Mutating a minibinder against an ABM domain-containing protein

A tryptophan is the most distinctive residue of this site on the target, an ABM domain-containing protein. It sits on a helical stretch, with two leucines just before it and a serine, an alanine, a phenylalanine and a threonine over the following turns.

The target sequence is: MYLYVVKWNIHPDKLDAYLNWLNGVIPRTLGIPGVVEFRGYRGLLGASQIVATYEFASLLDWSAWFTHEDNQKVLSELYGVSLNAVGELWGPSPAVPAPIRPGK

The starting binder, 87 residues long, is: SRRREAVEALRRAVRRGDYRALARLVRGNPGRVVLAAAIIDRRMKSGGLDRKLRRAAARFLLEVYPDLSDEYREAIEPVLRWALRDD

Co-folded model of the target and the binder:
């Protein structure tokens, strides 16, 4: 499984534009095929206020979703209402190919 | 942003059938190879590549394939197989 992680801060001078953008953005990104799971997080420690994660079954699925025109448009809009936006794609670790649940 | 500009450049190269430019854009960057493959795949499935352009896409994918690690080879193999089909 592959995890695309997007992190950002809300632009302090553009809160109304950000909230307007946020309203309805999730259906636009999830309307594109390939996303297995989407999660949102609130930053409690660290540099980012908002984190969104998108899970994919394959590199090709993520690449198809990432390059889709609708997603590129959403990302461009995000850069206009946010600060320090960054995206990272995480793949499975060869050293830890499956999750480890301690205390079983 | 650099990522949006990269995607637009890849899309433009695929649309024009400029696989020399595409090879330059992906050089040393296997992630961009997979992005290019996804763009090619979308155009093939939408009927946007005629036989000549499809053959050019297959040639590009075959040229980059040996330099990829197994993970990236697996990612592009469905696109390469579709591009090589004889119909």

The binder meets the site mainly through helices 1, 3 and 5. All structures and outcomes here are predictions, with no affinity measurements behind them. Each trial makes one mutation in the baseline, the best binder up to that point.

We begin with L to S at position 35, and predicted binding is far weaker. This helix 3 leucine lies against the target's W62, S63 and T67. With serine, the model cannot place the binder reliably, probably because a small polar group leaves much of that surface uncovered.

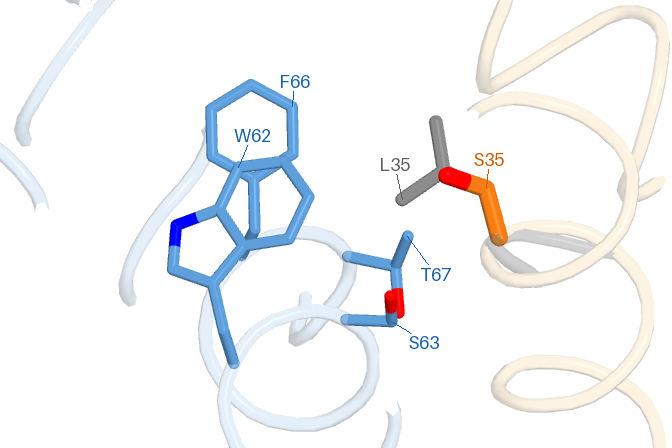
L to S at position 35, overlaid on the baseline pose, with the old side chain gray, the new one orange and target W62, S63, F66 and T67 blue. Throughout, dashed lines are the polar contacts of just the one model drawn; some don't hold up in repeat predictions, and the text doesn't count them.

Changing V to Y at position 7 scores far below the baseline. The valine, on helix 1, fits among target F66, T67 and Q72. Tyrosine gives no convincing complex, which suggests its ring is too large for that space.

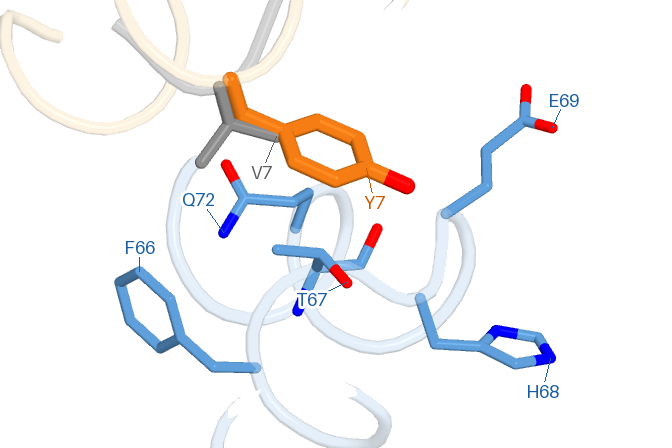
V to Y at position 7, overlaid on the baseline pose, near target F66, T67 and Q72.

With R to M at position 42, the design underperforms in silico. From helix 3, the arginine hydrogen-bonds to target T67 and the backbone of A64, and rests against H68. Methionine cannot donate those bonds, a plausible reason why the binder's placement becomes uncertain.

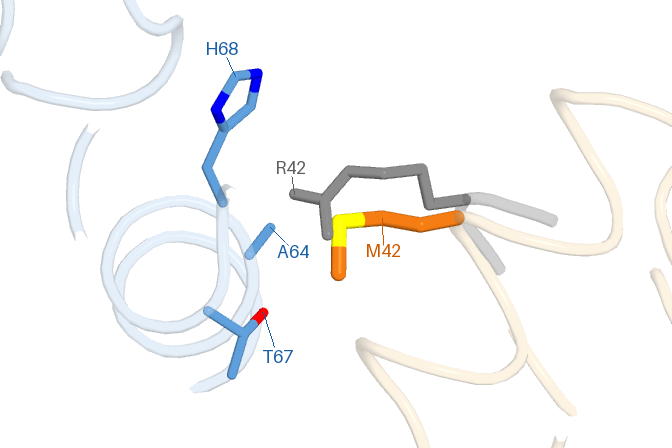
R to M at position 42, beside target A64, T67 and H68.

Mutating R to F at position 3 weakens predicted binding. This helix 1 arginine touches target F66 and hydrogen-bonds to the backbone of G87. Phenylalanine cannot make that bond and may be too bulky and rigid here, though the complex is too uncertain to tell.

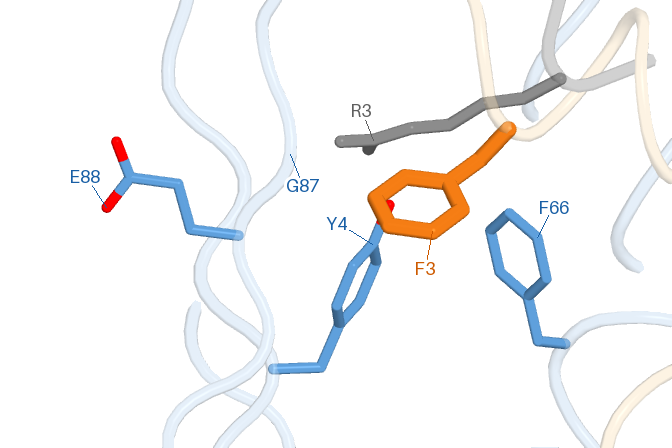
R to F at position 3, with target Y4, F66, G87 and E88.

The next trial, R to N at position 42, is less likely to bind, by the model, and gives no dependable structure. Asparagine can donate hydrogen bonds but is probably too short to reach target A64 and T67. Taken with methionine, it suggests that both reach and polarity matter here.

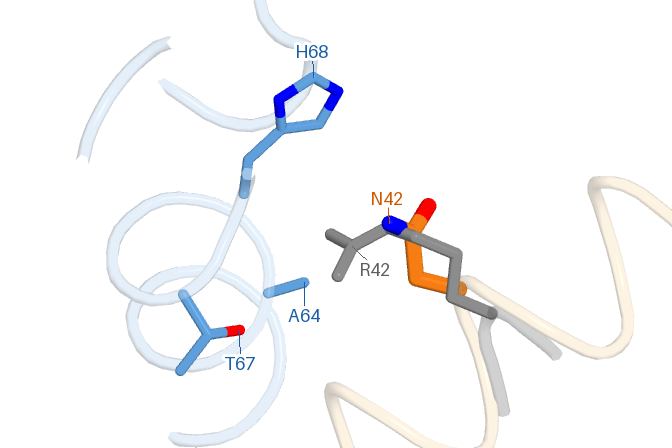
R to N at position 42, alongside target A64, T67 and H68.

For I to Q at position 39, predicted binding is much weaker. The isoleucine on helix 3 sits against target T67, and glutamine leaves the docking unresolved. Threonine offers a methyl group as well as a hydroxyl, so the likely cost is a snug nonpolar contact.

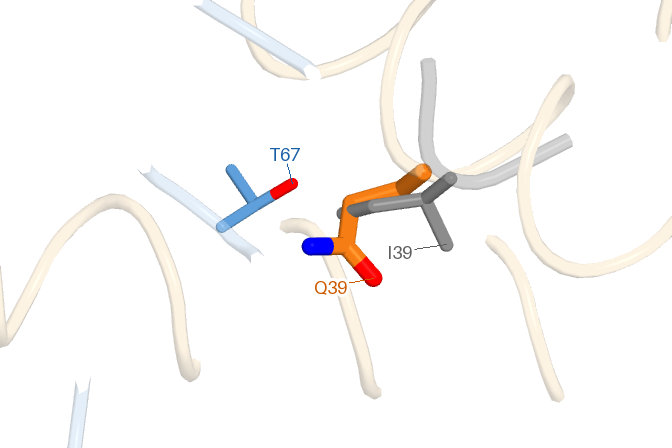
I to Q at position 39, next to target T67.

Changing R to T at position 3 outperforms the baseline in silico. Threonine keeps the contact with target F66 and gives up the hydrogen bond to G87, so that bond appears dispensable. A compact residue may fit more easily than arginine or phenylalanine, although the contacts alone do not explain the gain. T3 is carried forward.

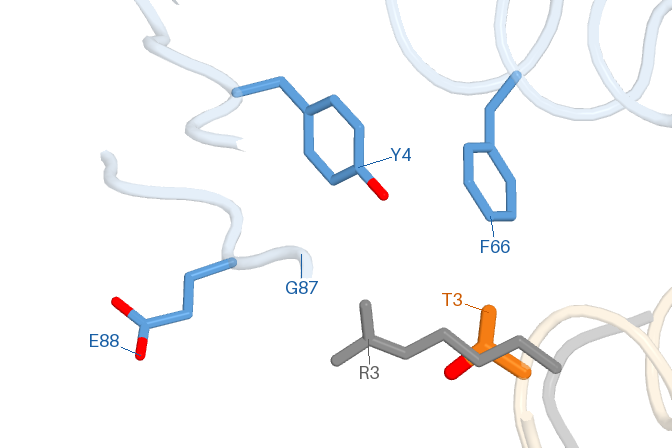
R to T at position 3, with target Y4, F66, G87 and E88.

On this new baseline, I to F at position 39 makes predicted binding far weaker. Where isoleucine meets target T67, phenylalanine yields no trustworthy arrangement. Since both an amide and an aromatic ring do badly, the position seems to depend on shape as well as hydrophobicity.

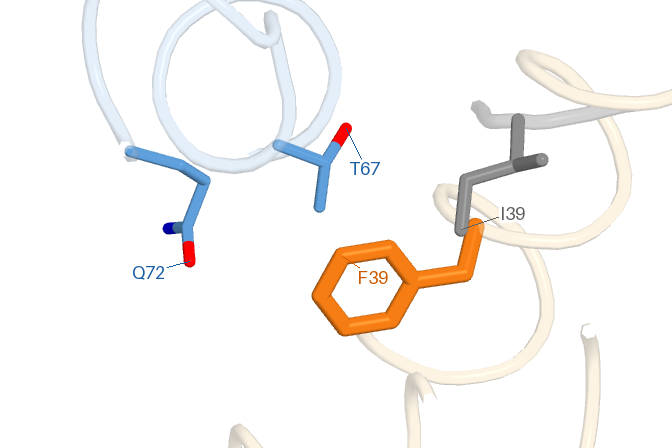
I to F at position 39, near target T67 and Q72.

The variant with V to Q at position 7 scores far below the baseline. Valine's fit against target F66, T67 and Q72 gives way to an ill-defined complex. Glutamine, like tyrosine, is longer and more polar than valine, and either property could be the trouble.

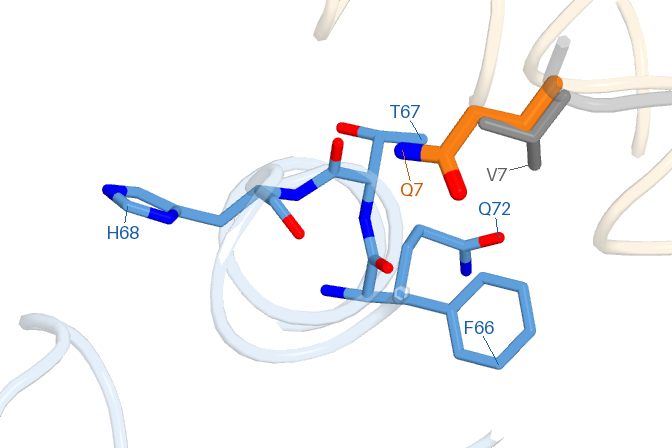
V to Q at position 7, superposed on the baseline pose, with target F66, T67, H68 and Q72.

Mutating V to F at position 34 underperforms by a wide margin in silico. This helix 3 valine touches target L59, and with phenylalanine the model settles on no clear binding mode. The larger side chain may hold the helix away from the target.

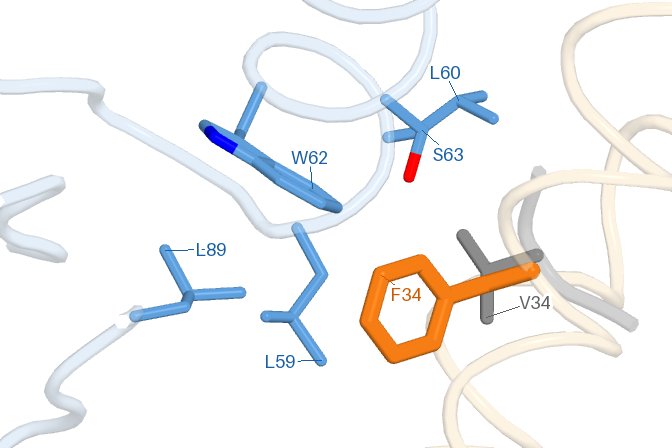
V to F at position 34, among target L59, L60, W62, S63 and L89.

With G to I at position 31, predicted binding is far stronger. The glycine, also on helix 3, makes no consistent contact with the target, whereas isoleucine reaches its W62. The gain probably comes from burying more of the indole ring, one helical turn from the binder's L35. Replacing glycine may also steady the helix. I31 joins T3 in the baseline.

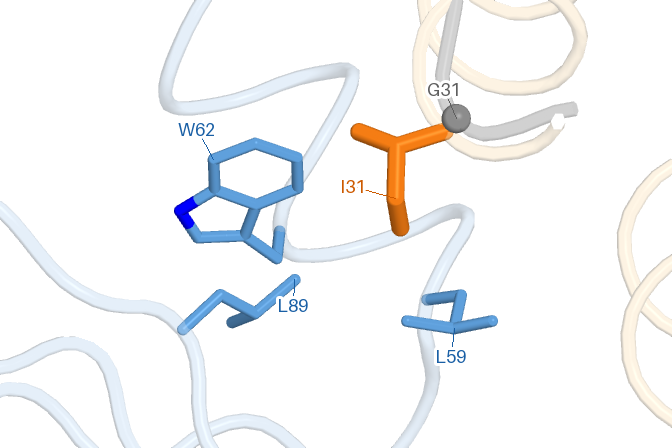
G to I at position 31, with target L59, W62 and L89.

Changing V to N at position 7 makes the design less likely to bind, by the model. Asparagine still touches target T67 and Q72 and adds a hydrogen bond to Q72, but it loses F66. The bond apparently does not repay the lost nonpolar packing. As the baseline has changed, the milder penalty need not mean that asparagine fits better than glutamine or tyrosine.

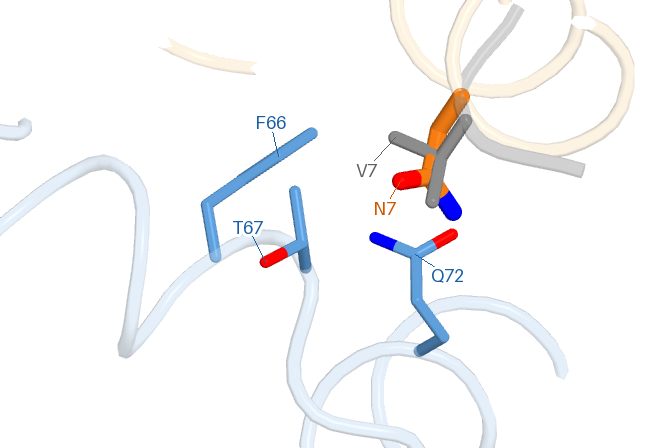
V to N at position 7, beside target F66, T67 and Q72.

The charge reversal R to E at position 4 leaves predicted binding about the same. In the current baseline, this helix 1 arginine lies along target L75, S76 and Y79. Glutamate trades S76 for F66 and hydrogen-bonds to Y79, while elsewhere the binder's P78 gains contact with target L60. The rearrangement brings no evident advantage, and R4 stays.

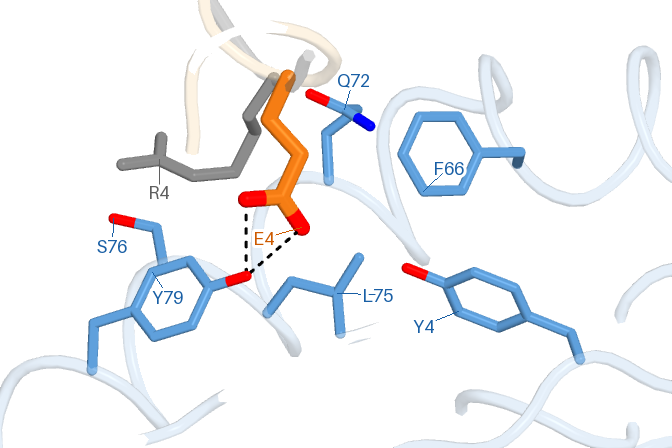
R to E at position 4, with target F66, L75, S76 and Y79.

Next, A to S at position 75 scores about level with the baseline. The alanine on helix 5 rests on target L59, while serine only grazes L59 and L60. That small contact seems to contribute little, and the alanine is retained.

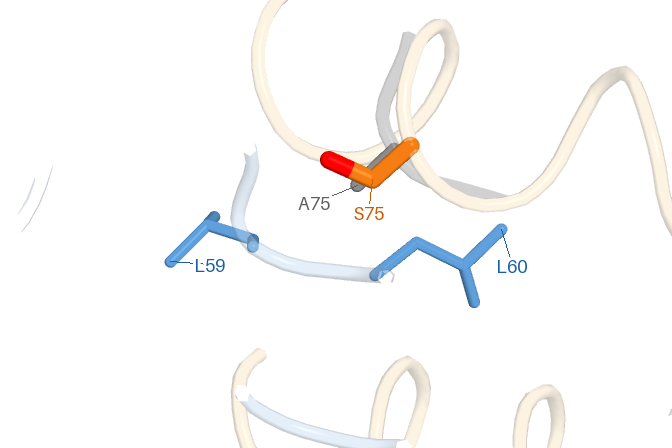
A to S at position 75, near target L59 and L60.

After mutating A to F at position 38, the design is far less likely to bind, by the model. This alanine faces target S63 and A64, where small side chains let helix 3 approach closely. There is presumably no room for a ring, and no credible complex emerges.

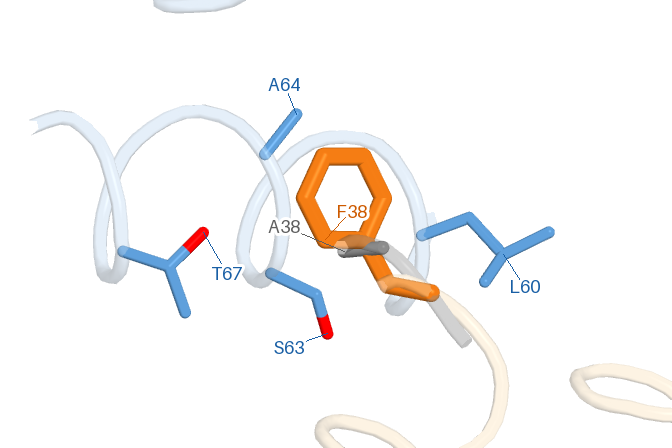
A to F at position 38, with target L60, S63, A64 and T67.

The trial of R to A at position 4 performs much like the baseline in silico. Alanine gives up the contacts with target L75, S76 and Y79 and merely brushes Q72. Together with the glutamate result, this suggests that the position adds little despite the surface it covers. The mutation is not kept.

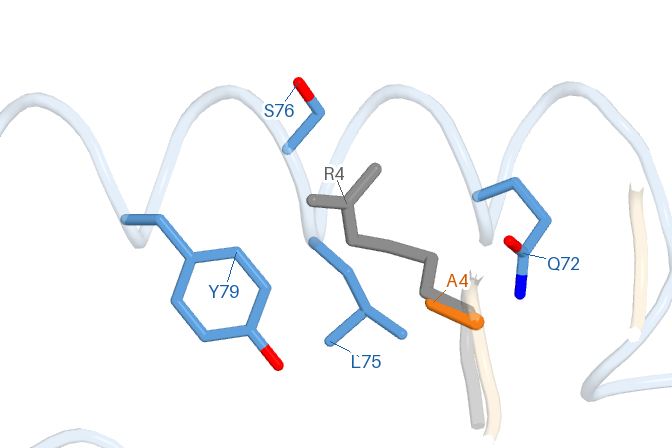
R to A at position 4, alongside target Q72, L75, S76 and Y79.

With L to M at position 35, predicted binding is essentially unchanged. Methionine keeps target W62 and T67 and exchanges S63 for F66, while the binder's R4 loses touch with target Y79. Unlike serine, methionine seems to supply enough nonpolar bulk, but the baseline keeps its leucine.

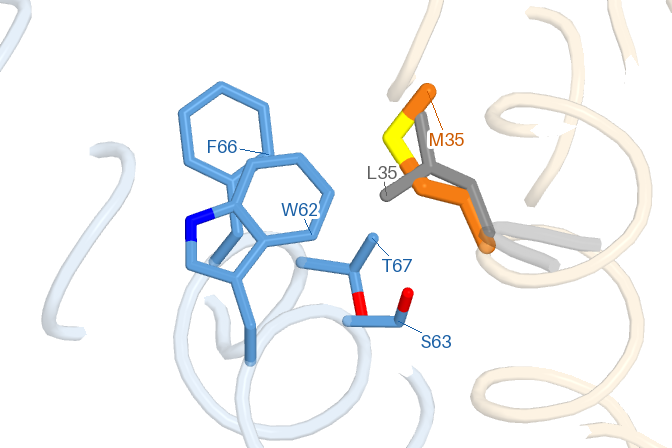
L to M at position 35, among target W62, S63, F66 and T67.

Mutating P to Y at position 78 scores below the baseline. The proline on helix 5 only skims target L60, and tyrosine finds no lasting contact. The interface does not really explain this loss; an effect on the shape of the helix is possible.

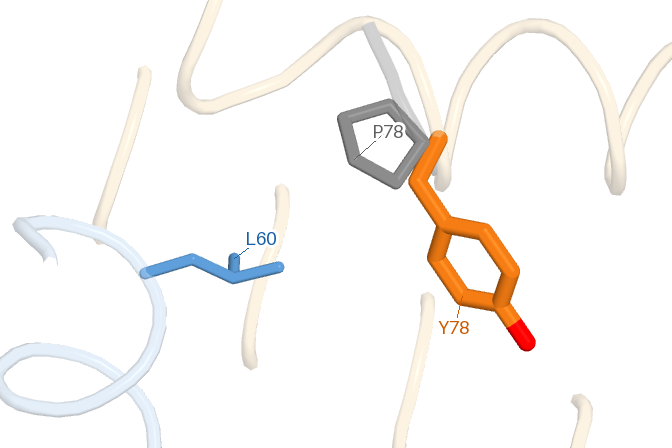
P to Y at position 78, with target L60.

The best design of the series carries R to T at position 3 and G to I at position 31. Its predicted binding is far stronger than that of the start, and its interface is modelled with confidence.

Its sequence is: SRTREAVEALRRAVRRGDYRALARLVRGNPIRVVLAAAIIDRRMKSGGLDRKLRRAAARFLLEVYPDLSDEYREAIEPVLRWALRDD

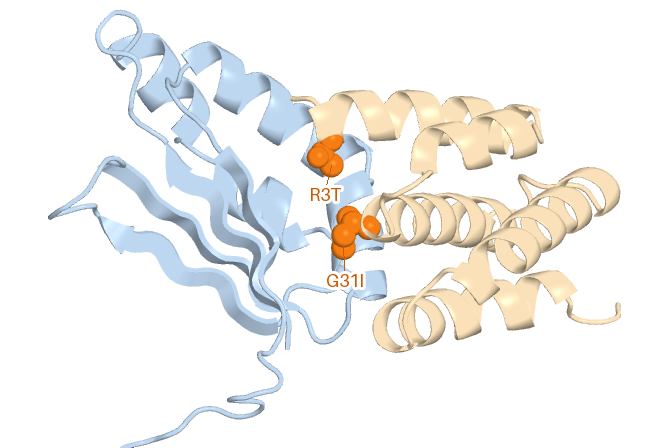
The whole final complex, with the target pale blue, the binder pale orange and the side chains that differ from the start as orange spheres.

Against this target, the predictions favor a closely fitted aliphatic face on binder helix 3. That means isoleucine at 31 and leucine or methionine at 35 over target W62, valine at 34 against target L59 and L60, alanine at 38 opposite target S63 and A64, and isoleucine at 39 on target T67. Beyond these, position 42 prefers arginine, a long hydrogen-bond donor. On helix 1, the compact threonine at 3 and valine at 7 are favored beside target F66.

Binder positions 4 and 75 tolerate the replacements tried. Other contacts, including the hydrogen bonds from binder R11 to the backbone of target T67 and from binder E71 to target Y2, are present but untested. The predictions argue against aromatic rings at binder positions 3, 7, 34, 38, 39 and 78, against polar side chains at 7, 35 and 39, and against leaving position 31 as glycine.